A tyrosine sits near the end of one of this target's helices, offering a broad aromatic face for a binder to lean on. Nearby along the same helix are a small glycine, a greasy leucine and a positively charged lysine. The target is a thiosulfate:glutathione sulfurtransferase-like protein from the fish group Percomorphaceae, possibly just one domain of it.

Target sequence: MMLSSVLARNFCQVSAVLRRTTFESACRTITTSSPKYGDNEVTYLQLKTMLSKHDIQLFDVRNPDEYQAGHISDAVNIPLGKLEESLKLSPEHFEQKFKVKAPGKDDDNIVFQCKSGNRSLKALGIAYQLGFSRARHYKGGYTEWVEKKGK

Starting design, a 65-residue minibinder: MSPRERRKRMLLRILKPVLEASDRVDEMMRRNRAAGGDPAMRAMLDMMEREHNEMITMIYRLLRQ

A model of the two together, with the target as the first chain:
């Protein structure tokens, strides 16, 4: 209980400092001249296009029971809690485990997806830390995919 | 090392503690639900989650520039 209070204060202090500094920098560098969506995200239509061209490595970071209940076609399930260890596998072990080629660090067609964008946002951070610098995420997630009747 | 590579390394250094703080907010959210889901605590944790997600998103945009 007391340890949780100390950790909460430390979170607030770190978050306030990072938010203030990072937010000011981002505001000065964000352009507003284009209706272009963020470079780290894919839209529903972009995802459909990538899927139709089979030019995508799509990773569903939801729990296996969520995936089995319904998922985007061609998505490979790597639950968020296992993502870091899975991306660290050798290409041979990755292919053995997931039955797809391991993503390359310079690939521009890596997309993470979850239910509604929160888990896939974190997945993207894990991927960036491991050097997958061109990875993106589908922010709308499976919820948007079902709503728009995608397949 | 190029200025672009130096900037990228700095942004990744900033990203790591933000991701760790986000994970701790998730843990507090789980604990709050297990303890009965106090609405005032839930509202505060939801706001912290949104703020962290905004920071993470901004860092990603900077990483791709």
């Amino acid at each position: 209980m007391m340890l949780s209070s100390v950790l909460a204060r430390n979170f607030c202090q770190v978050s306030a400092v990072l938010r203030r500094t990072t937010f000011e920098s981002a505001c000065r560098t964000i352009t507003t001249s284009s209706p272009k969506y963020g470079d780290n995200e894919v839209t529903y239509l972009q995802l459909k296009t990538m899927l139709s061209k089979h030019d995508i490595q799509l990773f569903d970071v939801r729990n296996p029971d969520e995936y089995q209940a319904g998922h985007i076609s061609d998505a490979v399930n790597i639950p968020l809690g296992k993502l870091e260890e899975s991306l660290k596998l050798s290409p041979e072990h990755f292919e053995q485990k997931f039955k797809v080629k391991a993503p390359g660090k310079d690939d521009d067609n890596i997309v993470f997806q979850c239910k509604s964008g929160n888990r896939s946002l974190k997945a993207l951070g894990i991927a960036y830390q491991l050097g997958f610098s061109r990875a993106r995420h589908y922010k709308g997630g499976y919820t948007e995919w079902v709503e728009k009747k995608g397949k | 090392m190029s200025p672009r590579e130096r900037r990228k390394r700095m942004l990744l250094r900033i990203l790591k503690p933000v991701l760790e703080a986000s994970d701790r907010v998730d843990e507090m959210m789980r604990r709050n639900r297990a303890a009965g889901g106090d609405p005032a605590m839930r509202a505060m944790l939801d706001m912290m989650e949104r703020e962290h997600n905004e920071m993470i998103t901004m860092i990603y945009r900077l990483l791709r520039q």

All the structures and binding verdicts here are computed, and none has been checked by experiment.

The binder starts with two helices laid against the target. From the first, L12 rests on that tyrosine, the target's Y128, while L19 covers target G125 and both D23 and D26 form salt bridges with target K122. From the second, Y60 lies across target L121, L124, G125 and Y128, and R64 hydrogen-bonds to the backbone of nearby target loops. Each candidate mutates the working design, the best binder so far, and is compared with it.

The first candidate, M55A/L62N, has stronger predicted binding. Both positions lie on the binder's second helix. Alanine at 55 keeps the contact methionine made with target L18, so a small side chain seems sufficient there. L62 had no lasting partner, whereas N62 settles against target C27 and I30. Elsewhere, binder V18, A21 and H52 gain contacts with target V17, N10 and V14, respectively. Neither mutation can be credited alone, and both enter the working design.

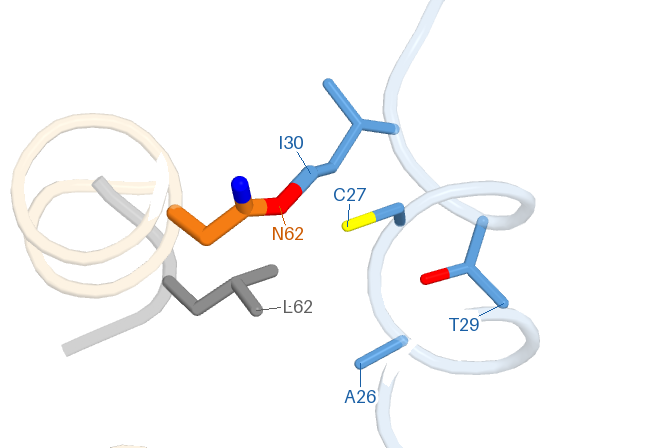
L62N beside target A26, C27, T29 and I30, with the old side chain in gray, the new one in orange and target residues in blue. Each close-up shows one of several predicted models, with close polar atoms joined by dashes; the discussion ignores those that don't recur across predictions.

With I56M, predicted binding strengthens again. Both side chains touch target L121 from the second helix, but methionine is longer, unbranched and more flexible, which may let it fit that surface more closely. Binder L15 gains contact with target G125, while binder V18, M28 and M44 lose contacts near the target's N-terminus. M56 is carried forward.

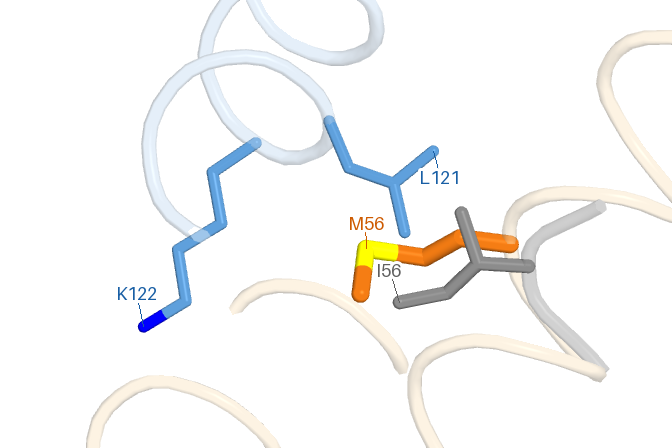
I56M with target L121 and K122.

D23E makes predicted binding much weaker. By now this first-helix aspartate only grazes target K122. Glutamate keeps the charge and adds a carbon, yet the binder can no longer be placed reliably. So faint a contact does little to explain so large a drop. D23 stays.

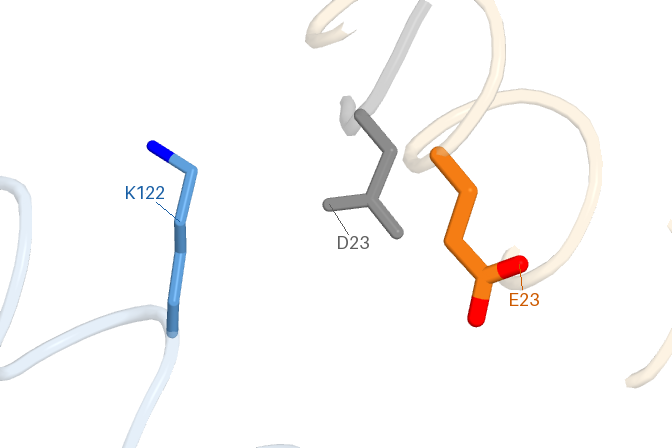
D23E near target K122.

L19M/A21D, on the first helix, leaves predicted binding about the same. Methionine keeps leucine's contact with target G125 and also reaches I126. Position 21 remains marginal, brushing target V17 instead of V14 as the binder shifts. The two mutations could be neutral or could offset each other, and neither is kept.

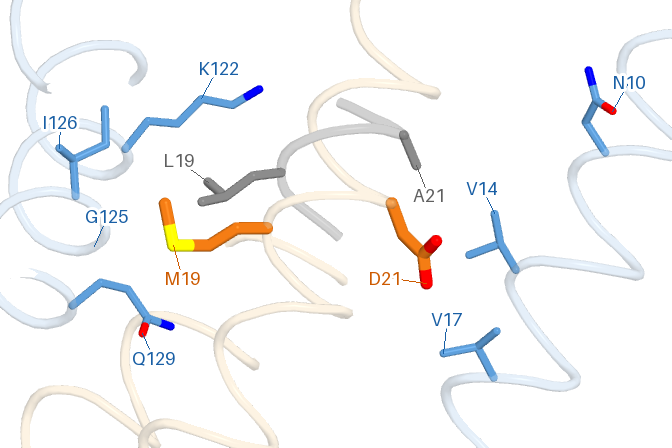
L19M/A21D with target N10, V14, V17, K122, G125, I126 and Q129.

Predicted binding is far weaker for M58K. The second-helix methionine lies against target F23, while lysine leaves that ring and only skims target I30. The binder moves, and its L12 loses hold of target Y128 and Q129 despite new contacts elsewhere. A charged tip is probably a poor replacement for a nonpolar one on this patch, so M58 remains.

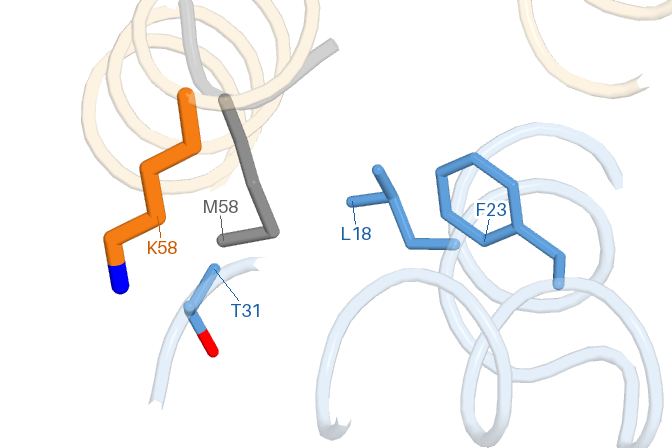
M58K with target L18, F23 and T31.

M10G brings no real change in predicted binding. This first-helix methionine hardly reaches target A26, and glycine makes no consistent contact, though binder M28 picks up target N10. Glycine often destabilizes helices, but no net cost shows here. The working design keeps M10.

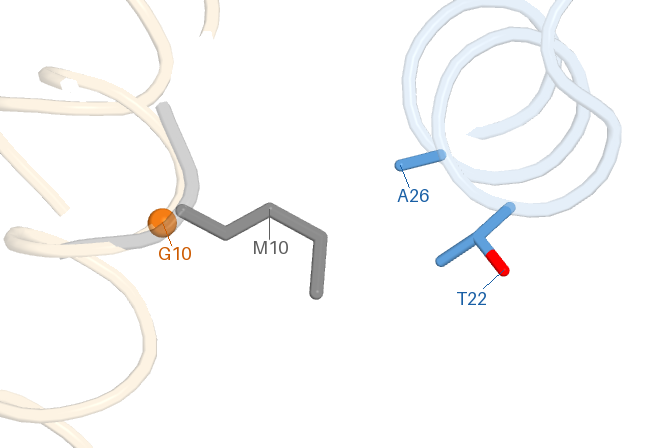
M10G near target T22 and A26.

For D38E, predicted binding drops sharply. The residue sits in the loop between the binder's helices and only brushes target M1, before and after. The binder nevertheless shifts, with its R7 trading target I30 for S33. The local contacts do not explain the loss, although aspartate may suit the loop's shape better. The mutation is discarded.

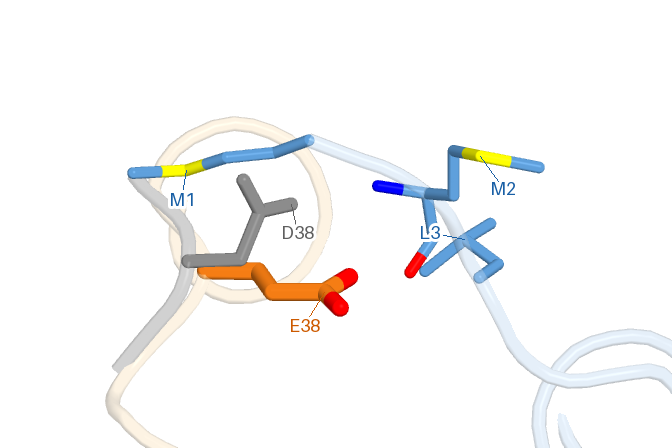
D38E near target M1, M2 and L3, with the old binder overlaid on the new pose.

L19A also gives much weaker predicted binding. Leucine reaches from the first helix to target G125, and alanine makes no stable contact. The binder slides, its R7 and M28 letting go of target I30 and L7. Glycine has no side chain to offer, so the binder probably has to supply the bulk. That fits methionine being tolerated here in L19M/A21D. L19 is retained.

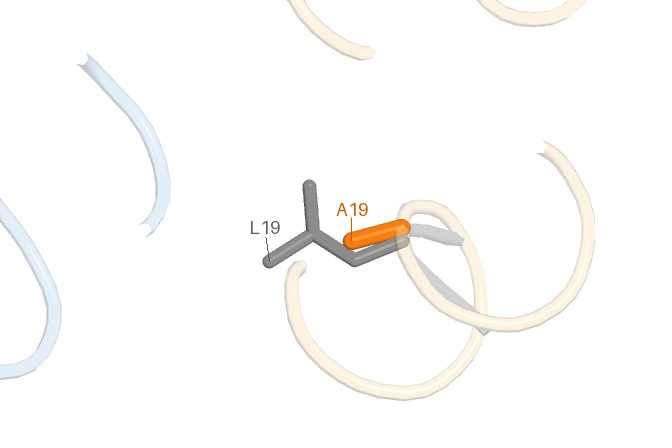
L19A with the old binder overlaid on the new pose and no target residue close enough to draw.

I59V weakens predicted binding severely. Isoleucine on the second helix presses against target F23, and with valine the complex has no dependable arrangement. Valine is just one carbon smaller, which suggests that packing against this ring needs the extra reach. I59 stays.

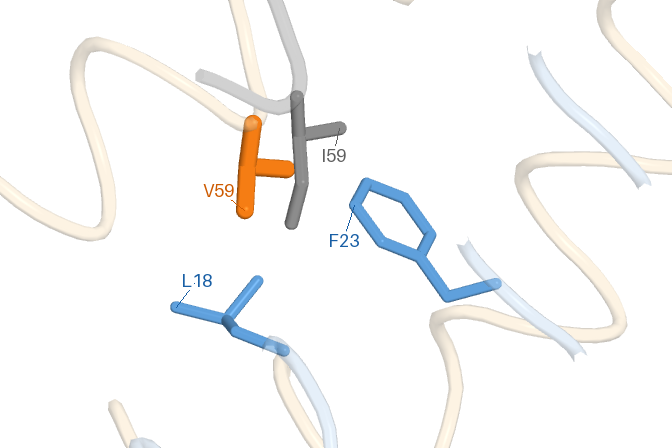
I59V with target L18 and F23.

The pair D26Y/M48I is predicted to bind far more weakly. Binder D26, on the first helix, had a salt bridge with target K122, and M48, on the second, lay against target F11. Tyrosine removes the negative charge, and isoleucine puts a stiff branch where a flexible chain was. Either could be why no convincing complex emerges, and both are dropped.

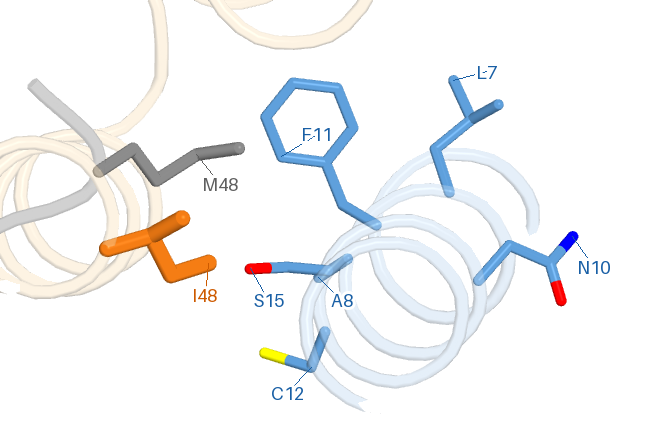
M48I with target L7, A8, N10, F11, C12 and S15.

With L45Q, predicted binding falls steeply. This second-helix leucine has no persistent target contact, yet glutamine leaves the binder's position uncertain. The interface offers no explanation, though leucine might support the binder's own fold. L45 is kept.

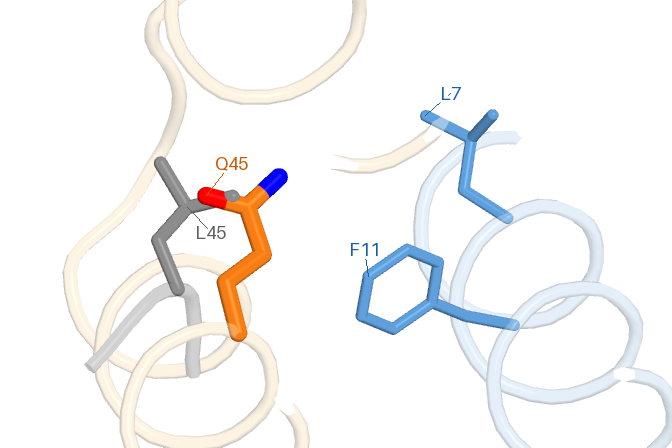
L45Q near target L7 and F11.

L12S yields much weaker predicted binding. The first-helix leucine covers target Y128 and makes a backbone hydrogen bond with target Q129. Small, polar serine offers the ring little to pack against, and no reliable binding mode is found. The working design is unchanged.

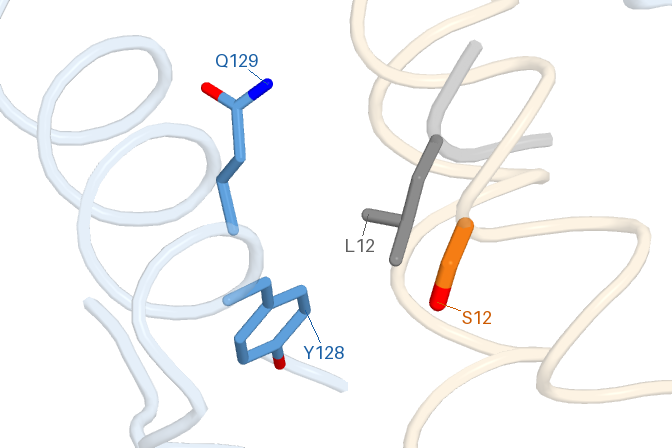
L12S with target Y128 and Q129.

At the same position, L12K greatly weakens predicted binding too. Lysine has ample length but holds neither target Y128 nor Q129. The binder shifts, gaining contacts near the target's N-terminus while its L15 leaves target G125. Together with serine, this suggests that the position needs nonpolar bulk, and L12 remains.

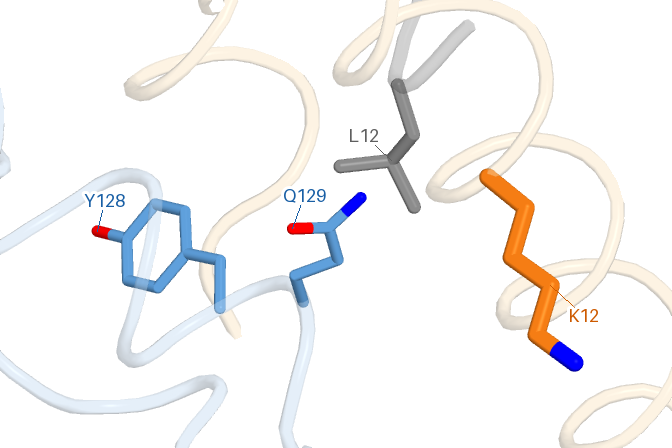
L12K with target Y128 and Q129.

D23N strengthens predicted binding. Asparagine is about the size of aspartate but neutral, and it touches target K122 just as lightly, so the contacts do not account for the gain. Given the result with glutamate, a short, uncharged side chain may suit this spot, perhaps because binder D26 already pairs with the lysine. N23 joins the working design.

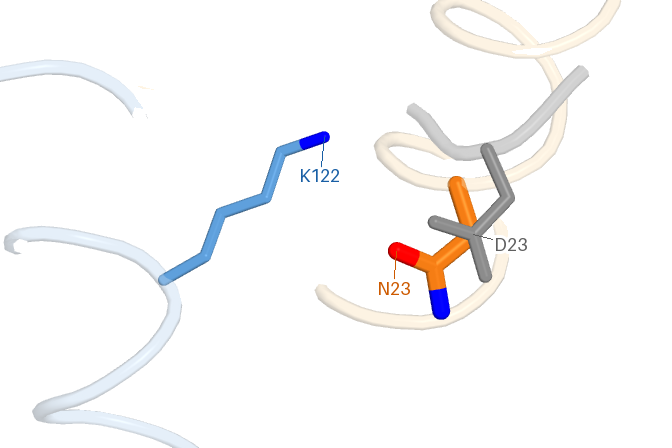
D23N near target K122.

Predicted binding is essentially unchanged by M29K. Neither side chain at this first-helix position keeps in touch with the target, which may be why a charge is tolerated here but not at position 58. The mutation is not adopted.

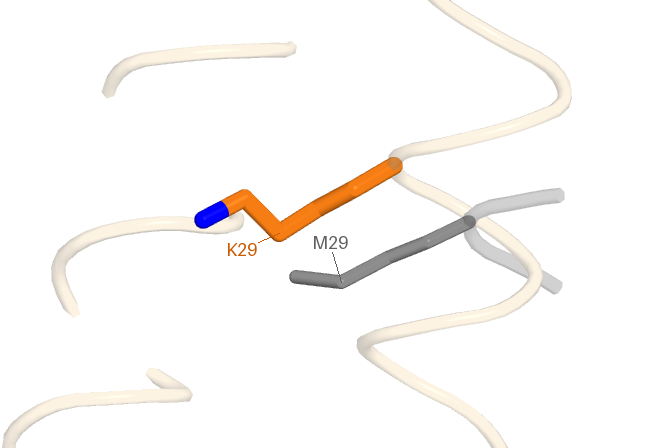
M29K, with no target residue close enough to draw.

E51N/M56R, on the second helix, leads to far weaker predicted binding. Binder E51 only grazed target S15, while M56 lay against target L121 and K122. The mutated binder finds no trustworthy placement. Arginine would bring a positive charge beside a leucine and a lysine, making it a plausible cause, but E51N cannot be ruled out. Neither is kept.

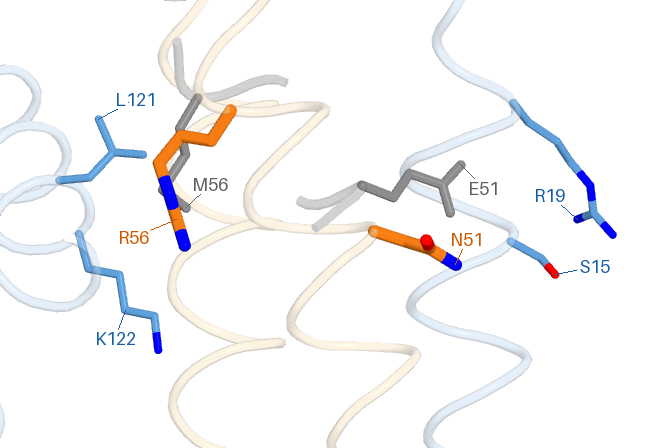
E51N/M56R with target S15, R19, L121 and K122.

The best design overall carries D23N/M55A/I56M/L62N. Its predicted binding is much stronger than the starting design's, and its interface is modelled with confidence.

Final design: MSPRERRKRMLLRILKPVLEASNRVDEMMRRNRAAGGDPAMRAMLDMMEREHNEAMTMIYRNLRQ

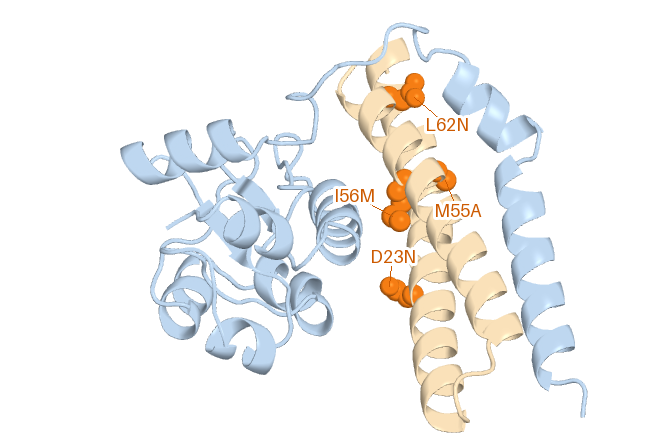
The final complex, with the target in pale blue, the binder in pale orange and side chains that differ from the start as orange spheres.

For this target, the predictions favor nonpolar cover along the helix running from L121 to Y128. That means leucine at binder position 12 against Y128, a leucine-sized side chain at 19 over G125, and methionine at 56 against L121 and K122. Binder L15, Y60 and L63 extend this cover, though they were never varied. The target's F23 is a second nonpolar anchor, where the predictions prefer isoleucine at binder position 59 and methionine at neighboring 58. Binder M48 covers target F11.

Polar contacts frame this core in the final model. Binder S22 and D26 engage target K122, N53 hydrogen-bonds to target N118, and Y60 and R64 bond to the target's backbone. Of these, only D26 was mutated, and never alone. At binder position 23, neutral asparagine is favored over either acid.

The predictions argue against shrinking the side chains at binder positions 12, 19 and 59, or putting lysine at 12 or 58. Positions 10 and 29 look more forgiving, but a lack of contacts is no guarantee: D38 and L45 have little or no hold on the target, and a single mutation at either sharply weakens predicted binding.